# A minibinder against a Microbacteriaceae thioredoxin family protein

This site on a thioredoxin family protein from Microbacteriaceae is made mostly of loops, where nonpolar side chains lie among charged groups and exposed backbone. A binder has to cover the greasy parts without burying polar groups unpaired. Every structure and binding outcome here is computed, and none is measured.

Target sequence: MRVEIRHTADCPNWEQAGRMVRQALIATGHPDVEIGSREIRTPQDAENFPYAGSPTLVLDGVDIFPGAERIVDLACRLYATPNGLAGLPTLDQLTNAIAARRRVDRG

Starting binder sequence: QSALYRRILAKYRADDVTLEVVEDPNGRYKAAFIPKDNSPAVDTIPIDKETAERIVKDFTGAKLIKLKPQ

Backbone model:
Amino acid sequence: MRVEIRHTADCPNWEQAGRMVRQALIATGHPDVEIGSREIRTPQDAENFPYAGSPTLVLDGVDIFPGAERIVDLACRLYATPNGLAGLPTLDQLTNAIAARRRVDRG
Amino acid sequence: QSALYRRILAKYRADDVTLEVVEDPNGRYKAAFIPKDNSPAVDTIPIDKETAERIVKDFTGAKLIKLKPQ
Repeated sequence: MRVEIRHTADCPNWEQAGRMVRQALIATGHPDVEIGSREIRTPQDAENFPYAGSPTLVLDGVDIFPGAERIVDLACRLYATPNGLAGLPTLDQLTNAIAARRRVDRG
Repeated sequence: QSALYRRILAKYRADDVTLEVVEDPNGRYKAAFIPKDNSPAVDTIPIDKETAERIVKDFTGAKLIKLKPQ
């Protein structure tokens, strides 16, 4: 099990995204899961990996928040949160998404 | 734009999303398709300023949202 944060240099929220992912993994019983990052520098990078804007949060190769179309431009991602549009999901949204994903995987 | 736009429009019924115009801190405009069911994933389409102004002017309920720097 591994989380990867896919980001551009121009969208600076990815370090905070990493801290939030760590908190969500701890809260869901996965404190030792590796968190990595991947900088998307070209449209070809975006074509080769699941990416819907920076940051895109990927668990075992699949977007934690599926449902947005994949893109190839180097754009910042928007999330709908209870507090409005933001560049990151809330911790609760992330925690719930990870928990729901792991329940499906265990079958 | 037109292929992405068509995929997004084919994906949603009109009642499924709220359409907003978003200006990011870098002054770039997007049309945002915000799910009404509170799903976090948002589709966006980059648009120029003229298109952004036309949407806000011509569509009741569409609003300009200015994103703040984090």

Each design mutates the working design, the best so far. Mutations are always in the binder.

## The first helix, the 40 loop and neighboring strands

The first design combines Lys11→Leu and Pro40→Gly. Helix residue Lys11 forms a salt bridge with target Glu69 and a hydrogen bond to the Gly67 backbone. Loop residue Pro40 rests on target Phe65 and Gln93, its backbone bonded to that of Ala80. Computed binding goes down. Leucine only grazes Glu69, and glycine keeps just the backbone bond, so lost charge pairing and packing may both matter.

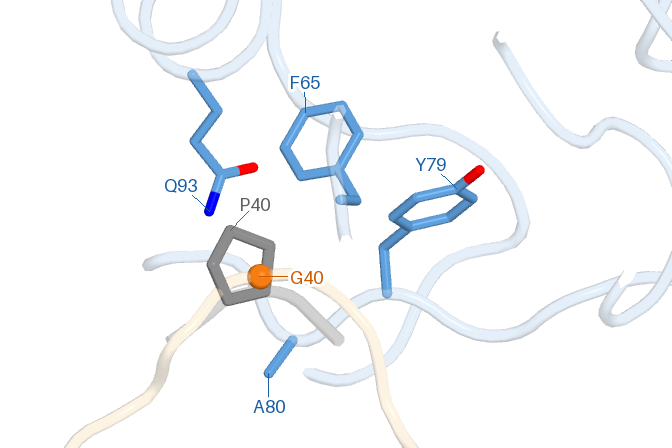
Pro40→Gly near target Phe65, Tyr79, Ala80 and Gln93, with the old side chain gray, the new one orange and target residues blue. These views use one predicted model apiece and draw its polar contacts as dashes; the discussion ignores those that don't recur across predictions.

Next come Ile8→Arg, Pro40→Ile and Pro46→Tyr. Ile8 lies against target Glu69, and Pro46, on strand 3, brushes target Asp73. The result is a predicted loss. Arg8 pairs with target Glu69, Ile40 adds Tyr79, and Tyr46 covers Asp73 and Ala75. However, binder Arg7 loses its own salt bridge to Glu69, so the new arginine may merely displace it.

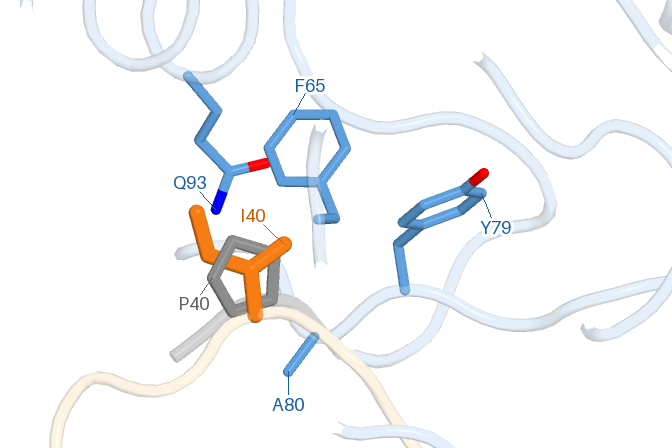
Pro40→Ile beside target Phe65, Tyr79, Ala80 and Gln93.

Lys11→Arg and Pro46→Leu change the lysine bonded to target Gly67 and Glu69 and the proline near Asp73. The pair is expected to hurt. Leu46 packs against target Asp73, but Arg11 finds no lasting partner, suggesting that positive charge alone cannot reproduce the lysine's contacts.

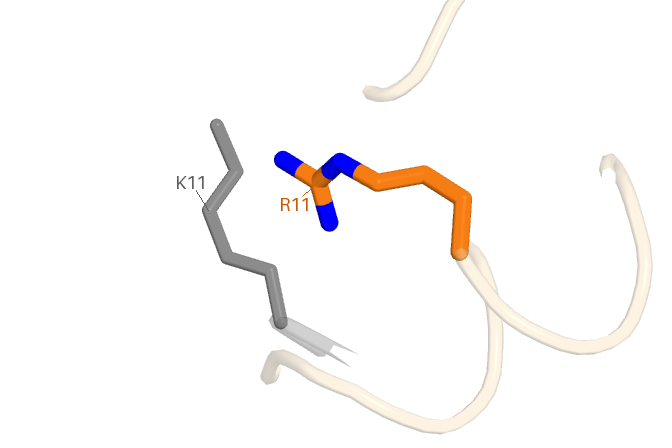
Lys11→Arg, with the old binder laid onto the new pose and no target residue close enough to draw.

Another design carries Lys30→Arg, Pro40→Arg and Asp43→Glu. Lys30, on strand 2, hydrogen-bonds to the target's Cys76 backbone. Asp43, on strand 3, touches target Ala68 and bonds to the Glu69 backbone. Computed binding falls sharply. No reliable complex emerges, so contacts cannot explain why, though all three side chains grow and could crowd the interface.

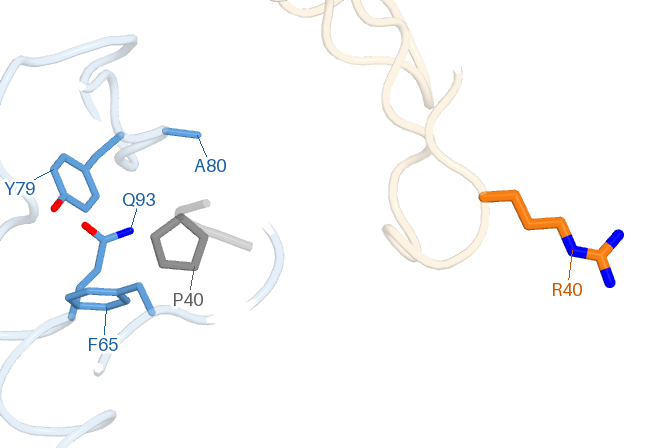
Pro40→Arg laid onto the earlier design's pose, near target Phe65, Tyr79, Ala80 and Gln93.

Arg7→Gln, Val22→Glu and Leu67→Phe alter a salt-bridge partner of target Glu69 and two residues that lean on target Leu78. The predicted effect is negative. Phe67 also reaches target Gly87, but Gln7 disengages and Glu22 puts a charge against Leu78. Either of the latter changes could be costly.

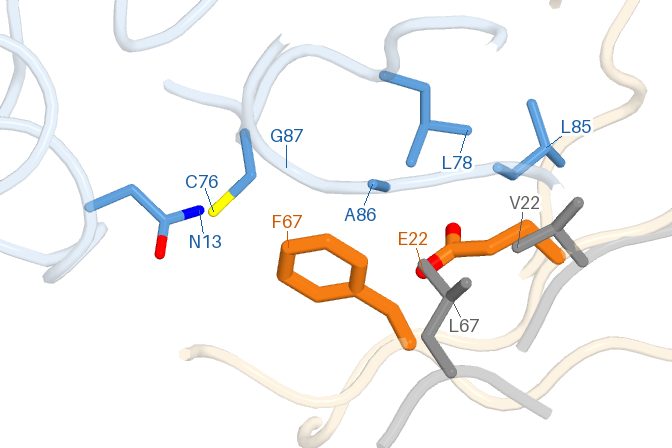
Leu67→Phe and Val22→Glu around target Leu78, Leu85, Ala86 and Gly87.

Ile8→Asn and Val22→Ile replace nonpolar contacts with target Glu69 and Leu78, respectively. Together they are predicted to diminish binding. Ile22 extends to target Leu85, while Asn8 hardly meets Glu69 and binder Leu4 and Lys11 also shed contacts. A looser helix may outweigh the extra packing.

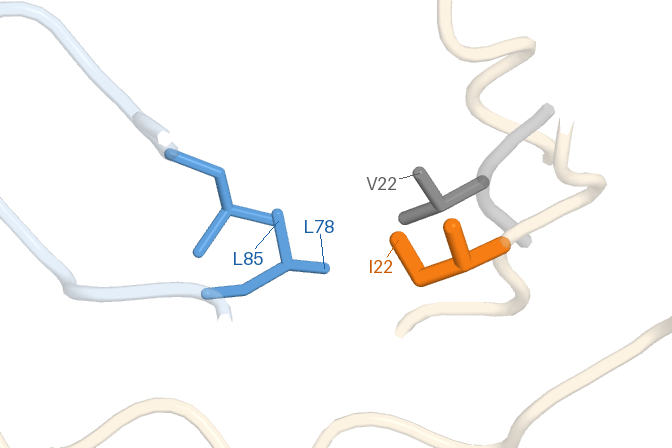
Val22→Ile next to target Leu78 and Leu85.

## The target backbone from Phe65 to Leu78

Lys30→Leu, Ala41→Asn and Thr44→Gln come together. Lys30 bonds to the target's Cys76 backbone, Ala41 sits on target Gly67 and Ala68, and Thr44 touches target Leu78. Computed binding goes up, and this becomes the working design. Leu30 packs against target Ala75 and Leu78. Asn41 hydrogen-bonds to target Arg77 and the backbone of Phe65 and Pro66, while Gln44 bonds to the backbone of Cys76 and Leu78. Amides can both donate and accept hydrogen bonds, which probably suits these exposed loops, although no single mutation can take the credit.

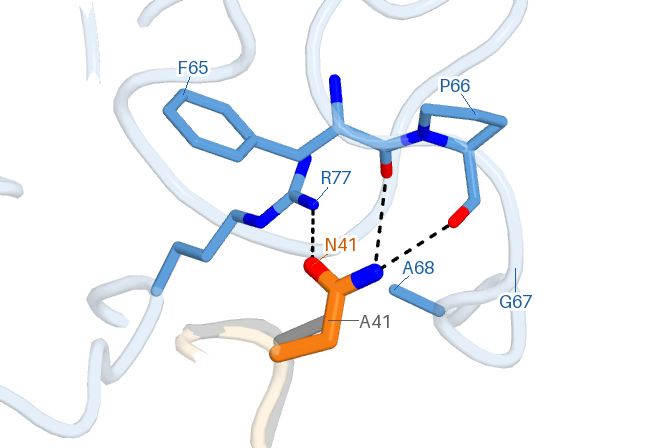
Ala41→Asn among target Phe65, Pro66, Gly67, Ala68 and Arg77.

Ser39→Met, Pro40→Gln and Asn41→Tyr rewrite the binder loop. Ser39 skims target Ala80, Pro40 holds Phe65 and Ala80, and Asn41 makes the bonds just described. A large predicted loss follows. Met39 remains peripheral, Gln40 lets go, and Tyr41 only packs against target Gly67. The loop's vanished hydrogen bonds are a likely cause.

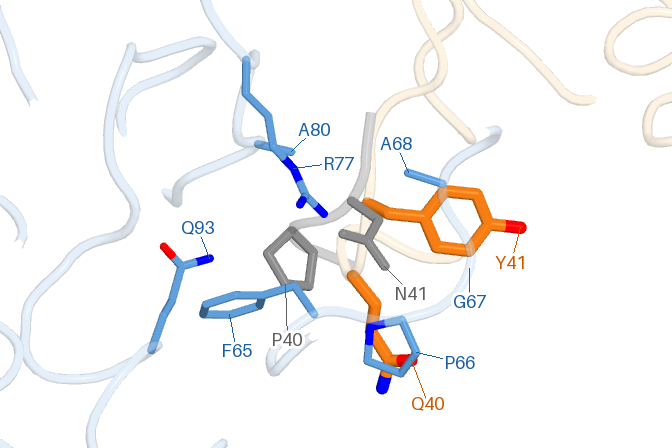
Asn41→Tyr and Pro40→Gln near target Phe65, Pro66, Gly67, Arg77 and Ala80.

## The rim and strand 3

Ser39→Ala is paired with Pro69→Glu, in the binder's tail. The serine is barely in reach of target Ala80, and the proline rests on target Pro12. These mutations are expected to hurt. Both replacements keep similar contacts, but binder Gln70 leaves target Gly87 and binder Lys11 loses its salt bridge. Proline's rigidity may help position the tail.

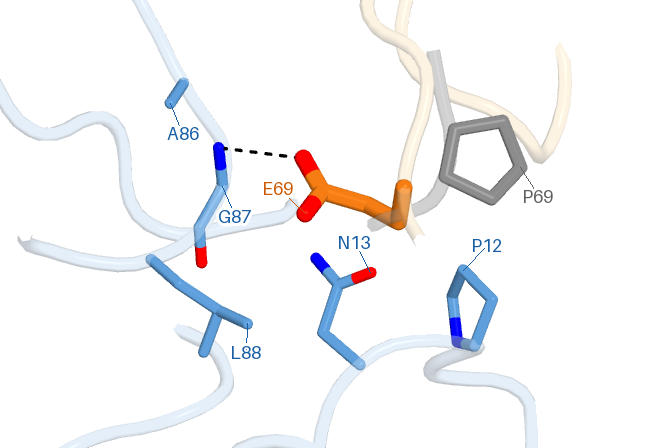
Pro69→Glu near target Pro12, Asn13 and Gly87.

Gln1→Asp and Arg13→Lys affect the binder's N-terminus and first helix, at residues with no stable target contact. Computed binding is essentially unchanged, and the working design stays. Neither replacement engages the target, which fits the outcome, although binder Leu30 and Asn41 lose some contacts.

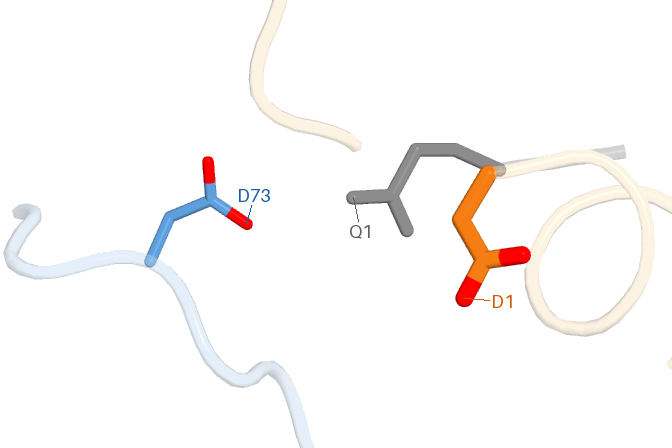
Gln1→Asp with target Asp73.

On strand 3, Asp43→Ser and Pro46→Gln replace an aspartate that packs against target Glu69 and bonds to its backbone, and a proline now touching target Ile71 and Asp73. The pair is predicted to boost binding and is carried forward. Ser43 hydrogen-bonds to target Glu69, Gln46 lies against Asp73, and binder Gln70 gains bonds to the target's Gly87 and Leu88 backbone. Removing an acid beside Glu69 plausibly relieves repulsion. Binder Arg7 loses its salt bridge and Lys11 its backbone bond, so those contacts appear dispensable here.

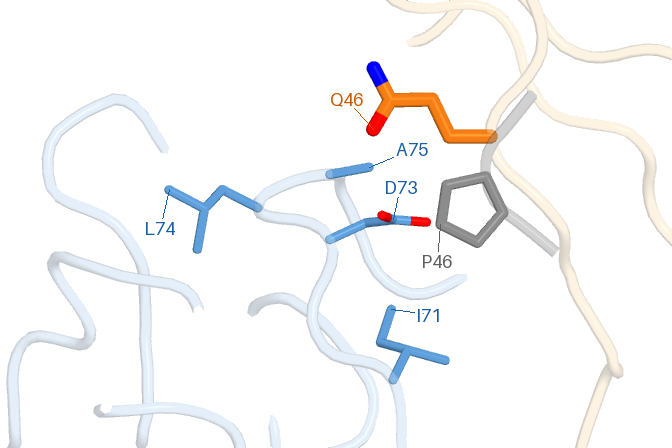
Pro46→Gln beside target Ile71, Asp73, Leu74 and Ala75.

The following design makes Arg28→Leu, Ser43→Tyr and Gln70→Val. Arg28 forms a salt bridge with target Asp10 and touches Leu74 and Ala75. Ser43 bonds to target Glu69, and Gln70 to Asn13, Gly87 and Leu88. The predicted effect is strongly negative, with no trustworthy pose to inspect. Disrupting polar contacts in three separate places may be too much.

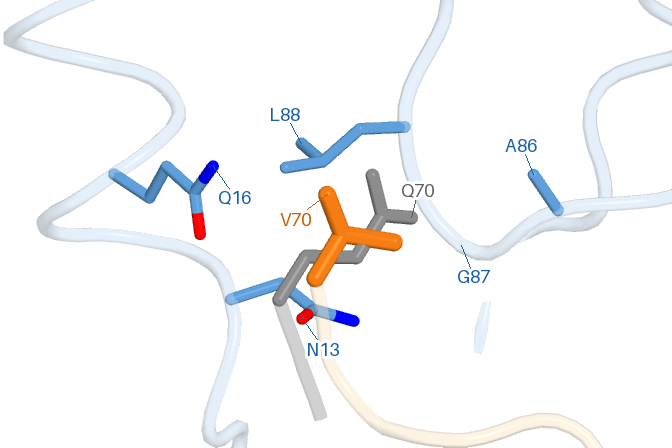
Gln70→Val near target Asn13, Gly87 and Leu88.

## Around target Leu78 and Leu85

Glu20→Leu, Val22→Arg and Pro25→Ala run along strand 1 and the next loop. Glu20 grazes target Leu85, Val22 packs against Leu78, and Pro25 against Pro12 and Cys76. Computed binding drops steeply. Leu20 stays marginal, Arg22 brings charge to target Leu78, and Ala25 loses contact. Binder Asp24 and Asn26 also lose backbone bonds to target Cys76 and Asp10, suggesting that the whole turn is unseated.

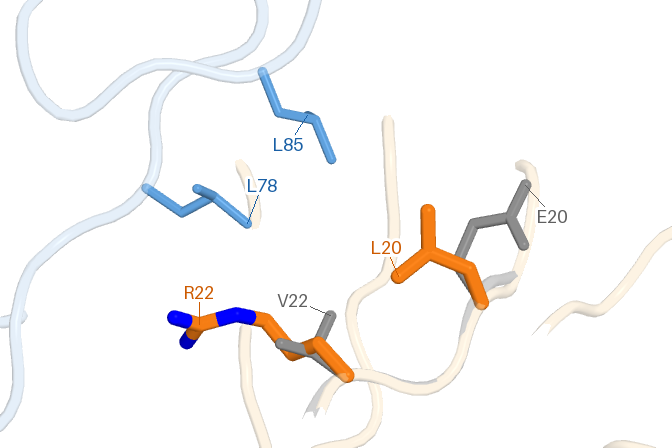
Val22→Arg and Glu20→Leu by target Leu78 and Leu85, with the old binder laid onto the new pose.

Asn41→Gly and Gln46→Leu remove the amide bonded to target Pro66 and Arg77 and the one lying on target Asp73. This is expected to hurt considerably. Leu46 still touches Asp73, but Gly41 makes only glancing contact, and binder Pro40 loses its bond to target Ala80. As with tyrosine at 41, losing the asparagine's hydrogen bonds is a likely factor.

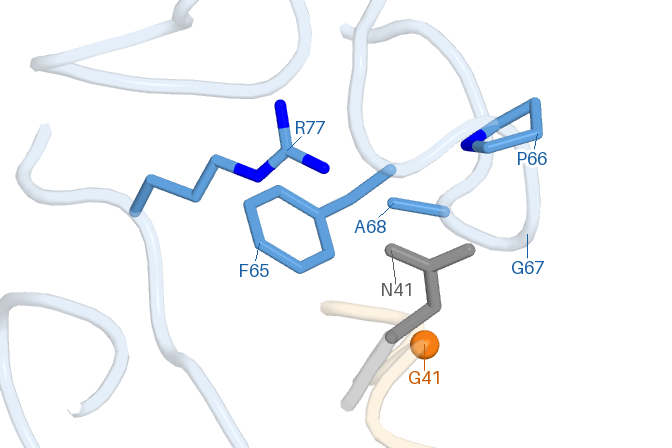
Asn41→Gly near target Phe65, Pro66, Gly67, Ala68 and Arg77.

Ala32→Leu, Gln44→Tyr and Leu67→Ala are tested together. Ala32 lies just within reach of target Leu78 and Leu85, Gln44 bonds to the Cys76 and Leu78 backbone, and Leu67 now touches Ala86. The outcome is a large predicted loss, and the model cannot place the binder reliably. Crowding around target Leu78 and loss of the glutamine's bonds are possible reasons.

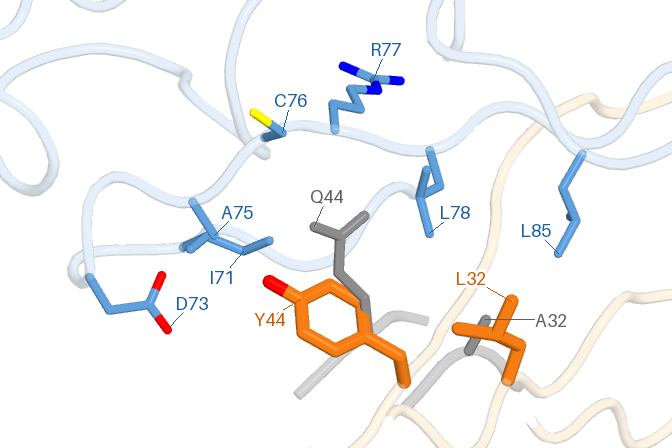
Gln44→Tyr and Ala32→Leu near target Cys76, Arg77, Leu78 and Leu85.

## Beside target Asp10 and Leu74

Gln1→Ser changes the unengaged N-terminus, while Arg28→Lys changes the residue that pairs with target Asp10 and touches Leu74 and Ala75. The result is a predicted gain, giving a new working design. Ser1 stays free. Lys28 gives up the salt bridge, hydrogen-bonds to the target's Leu74 backbone and packs against Ala75. That backbone bond is a plausible source of the gain, though the lysine is not tested alone.

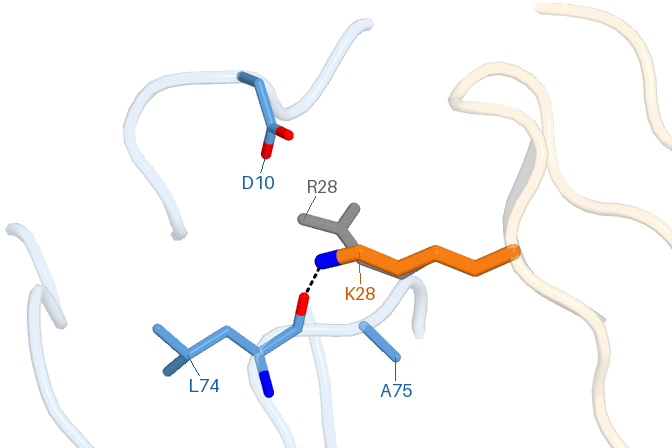
Arg28→Lys near target Asp10, Leu74 and Ala75.

Asn26→Lys and Lys28→Tyr replace that lysine and an asparagine bonded to both the side chain and backbone of target Asp10. They are predicted to diminish binding greatly. No dependable pose results, so it is only a guess that the larger side chains cannot remake those hydrogen bonds.

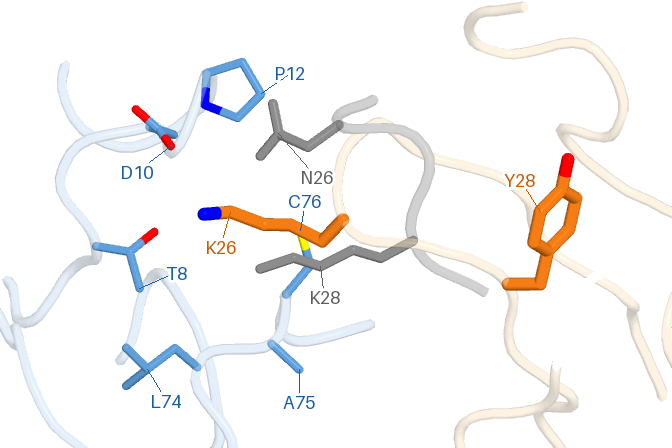
Asn26→Lys and Lys28→Tyr around target Asp10, Pro12, Leu74 and Ala75.

## What the target wants

The best design overall carries Gln1→Ser, Arg28→Lys, Lys30→Leu, Ala41→Asn, Asp43→Ser, Thr44→Gln and Pro46→Gln. Its interface is modelled with confidence, and its predicted binding is far better than the starting binder's.

Final binder sequence: SSALYRRILAKYRADDVTLEVVEDPNGKYLAAFIPKDNSPNVSQIQIDKETAERIVKDFTGAKLIKLKPQ

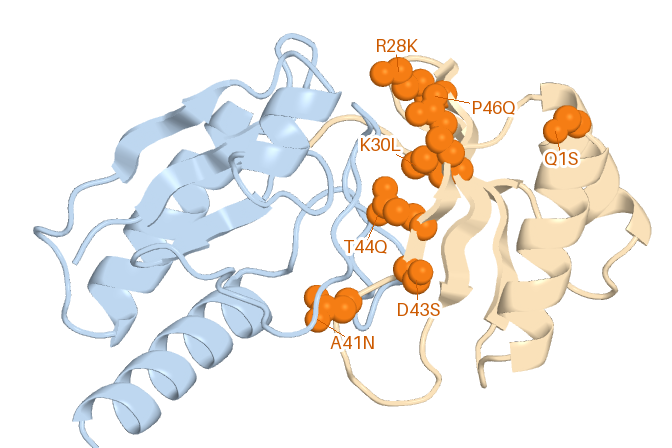
The final complex, with the target pale blue, the binder pale orange and side chains that differ from the start as orange spheres.

The predictions favor a nonpolar center, with binder Val22, Leu30, Ile34, Val42 and Ile65 covering target Leu78 and Leu85. Around it they favor side chains that hydrogen-bond to the target's backbone: Asn41 to Pro66, Gln44 to Cys76 and Leu78, Lys28 to Leu74, Asn26 to Asp10, and Gln70 to Gly87 and Leu88. Near the target's acids, they favor small, neutral Ser43 and positive Lys11 for Glu69, and polar Gln46 for Asp73. Binder prolines 25, 40 and 69 seem worth keeping for their packing and rigidity.

The predictions disfavor charge at binder position 22, an acid at 43, glycine at 41, and bulky aromatics at 28, 41, 43 or 44. Because every design changes several residues at once, these preferences remain inferences from combinations.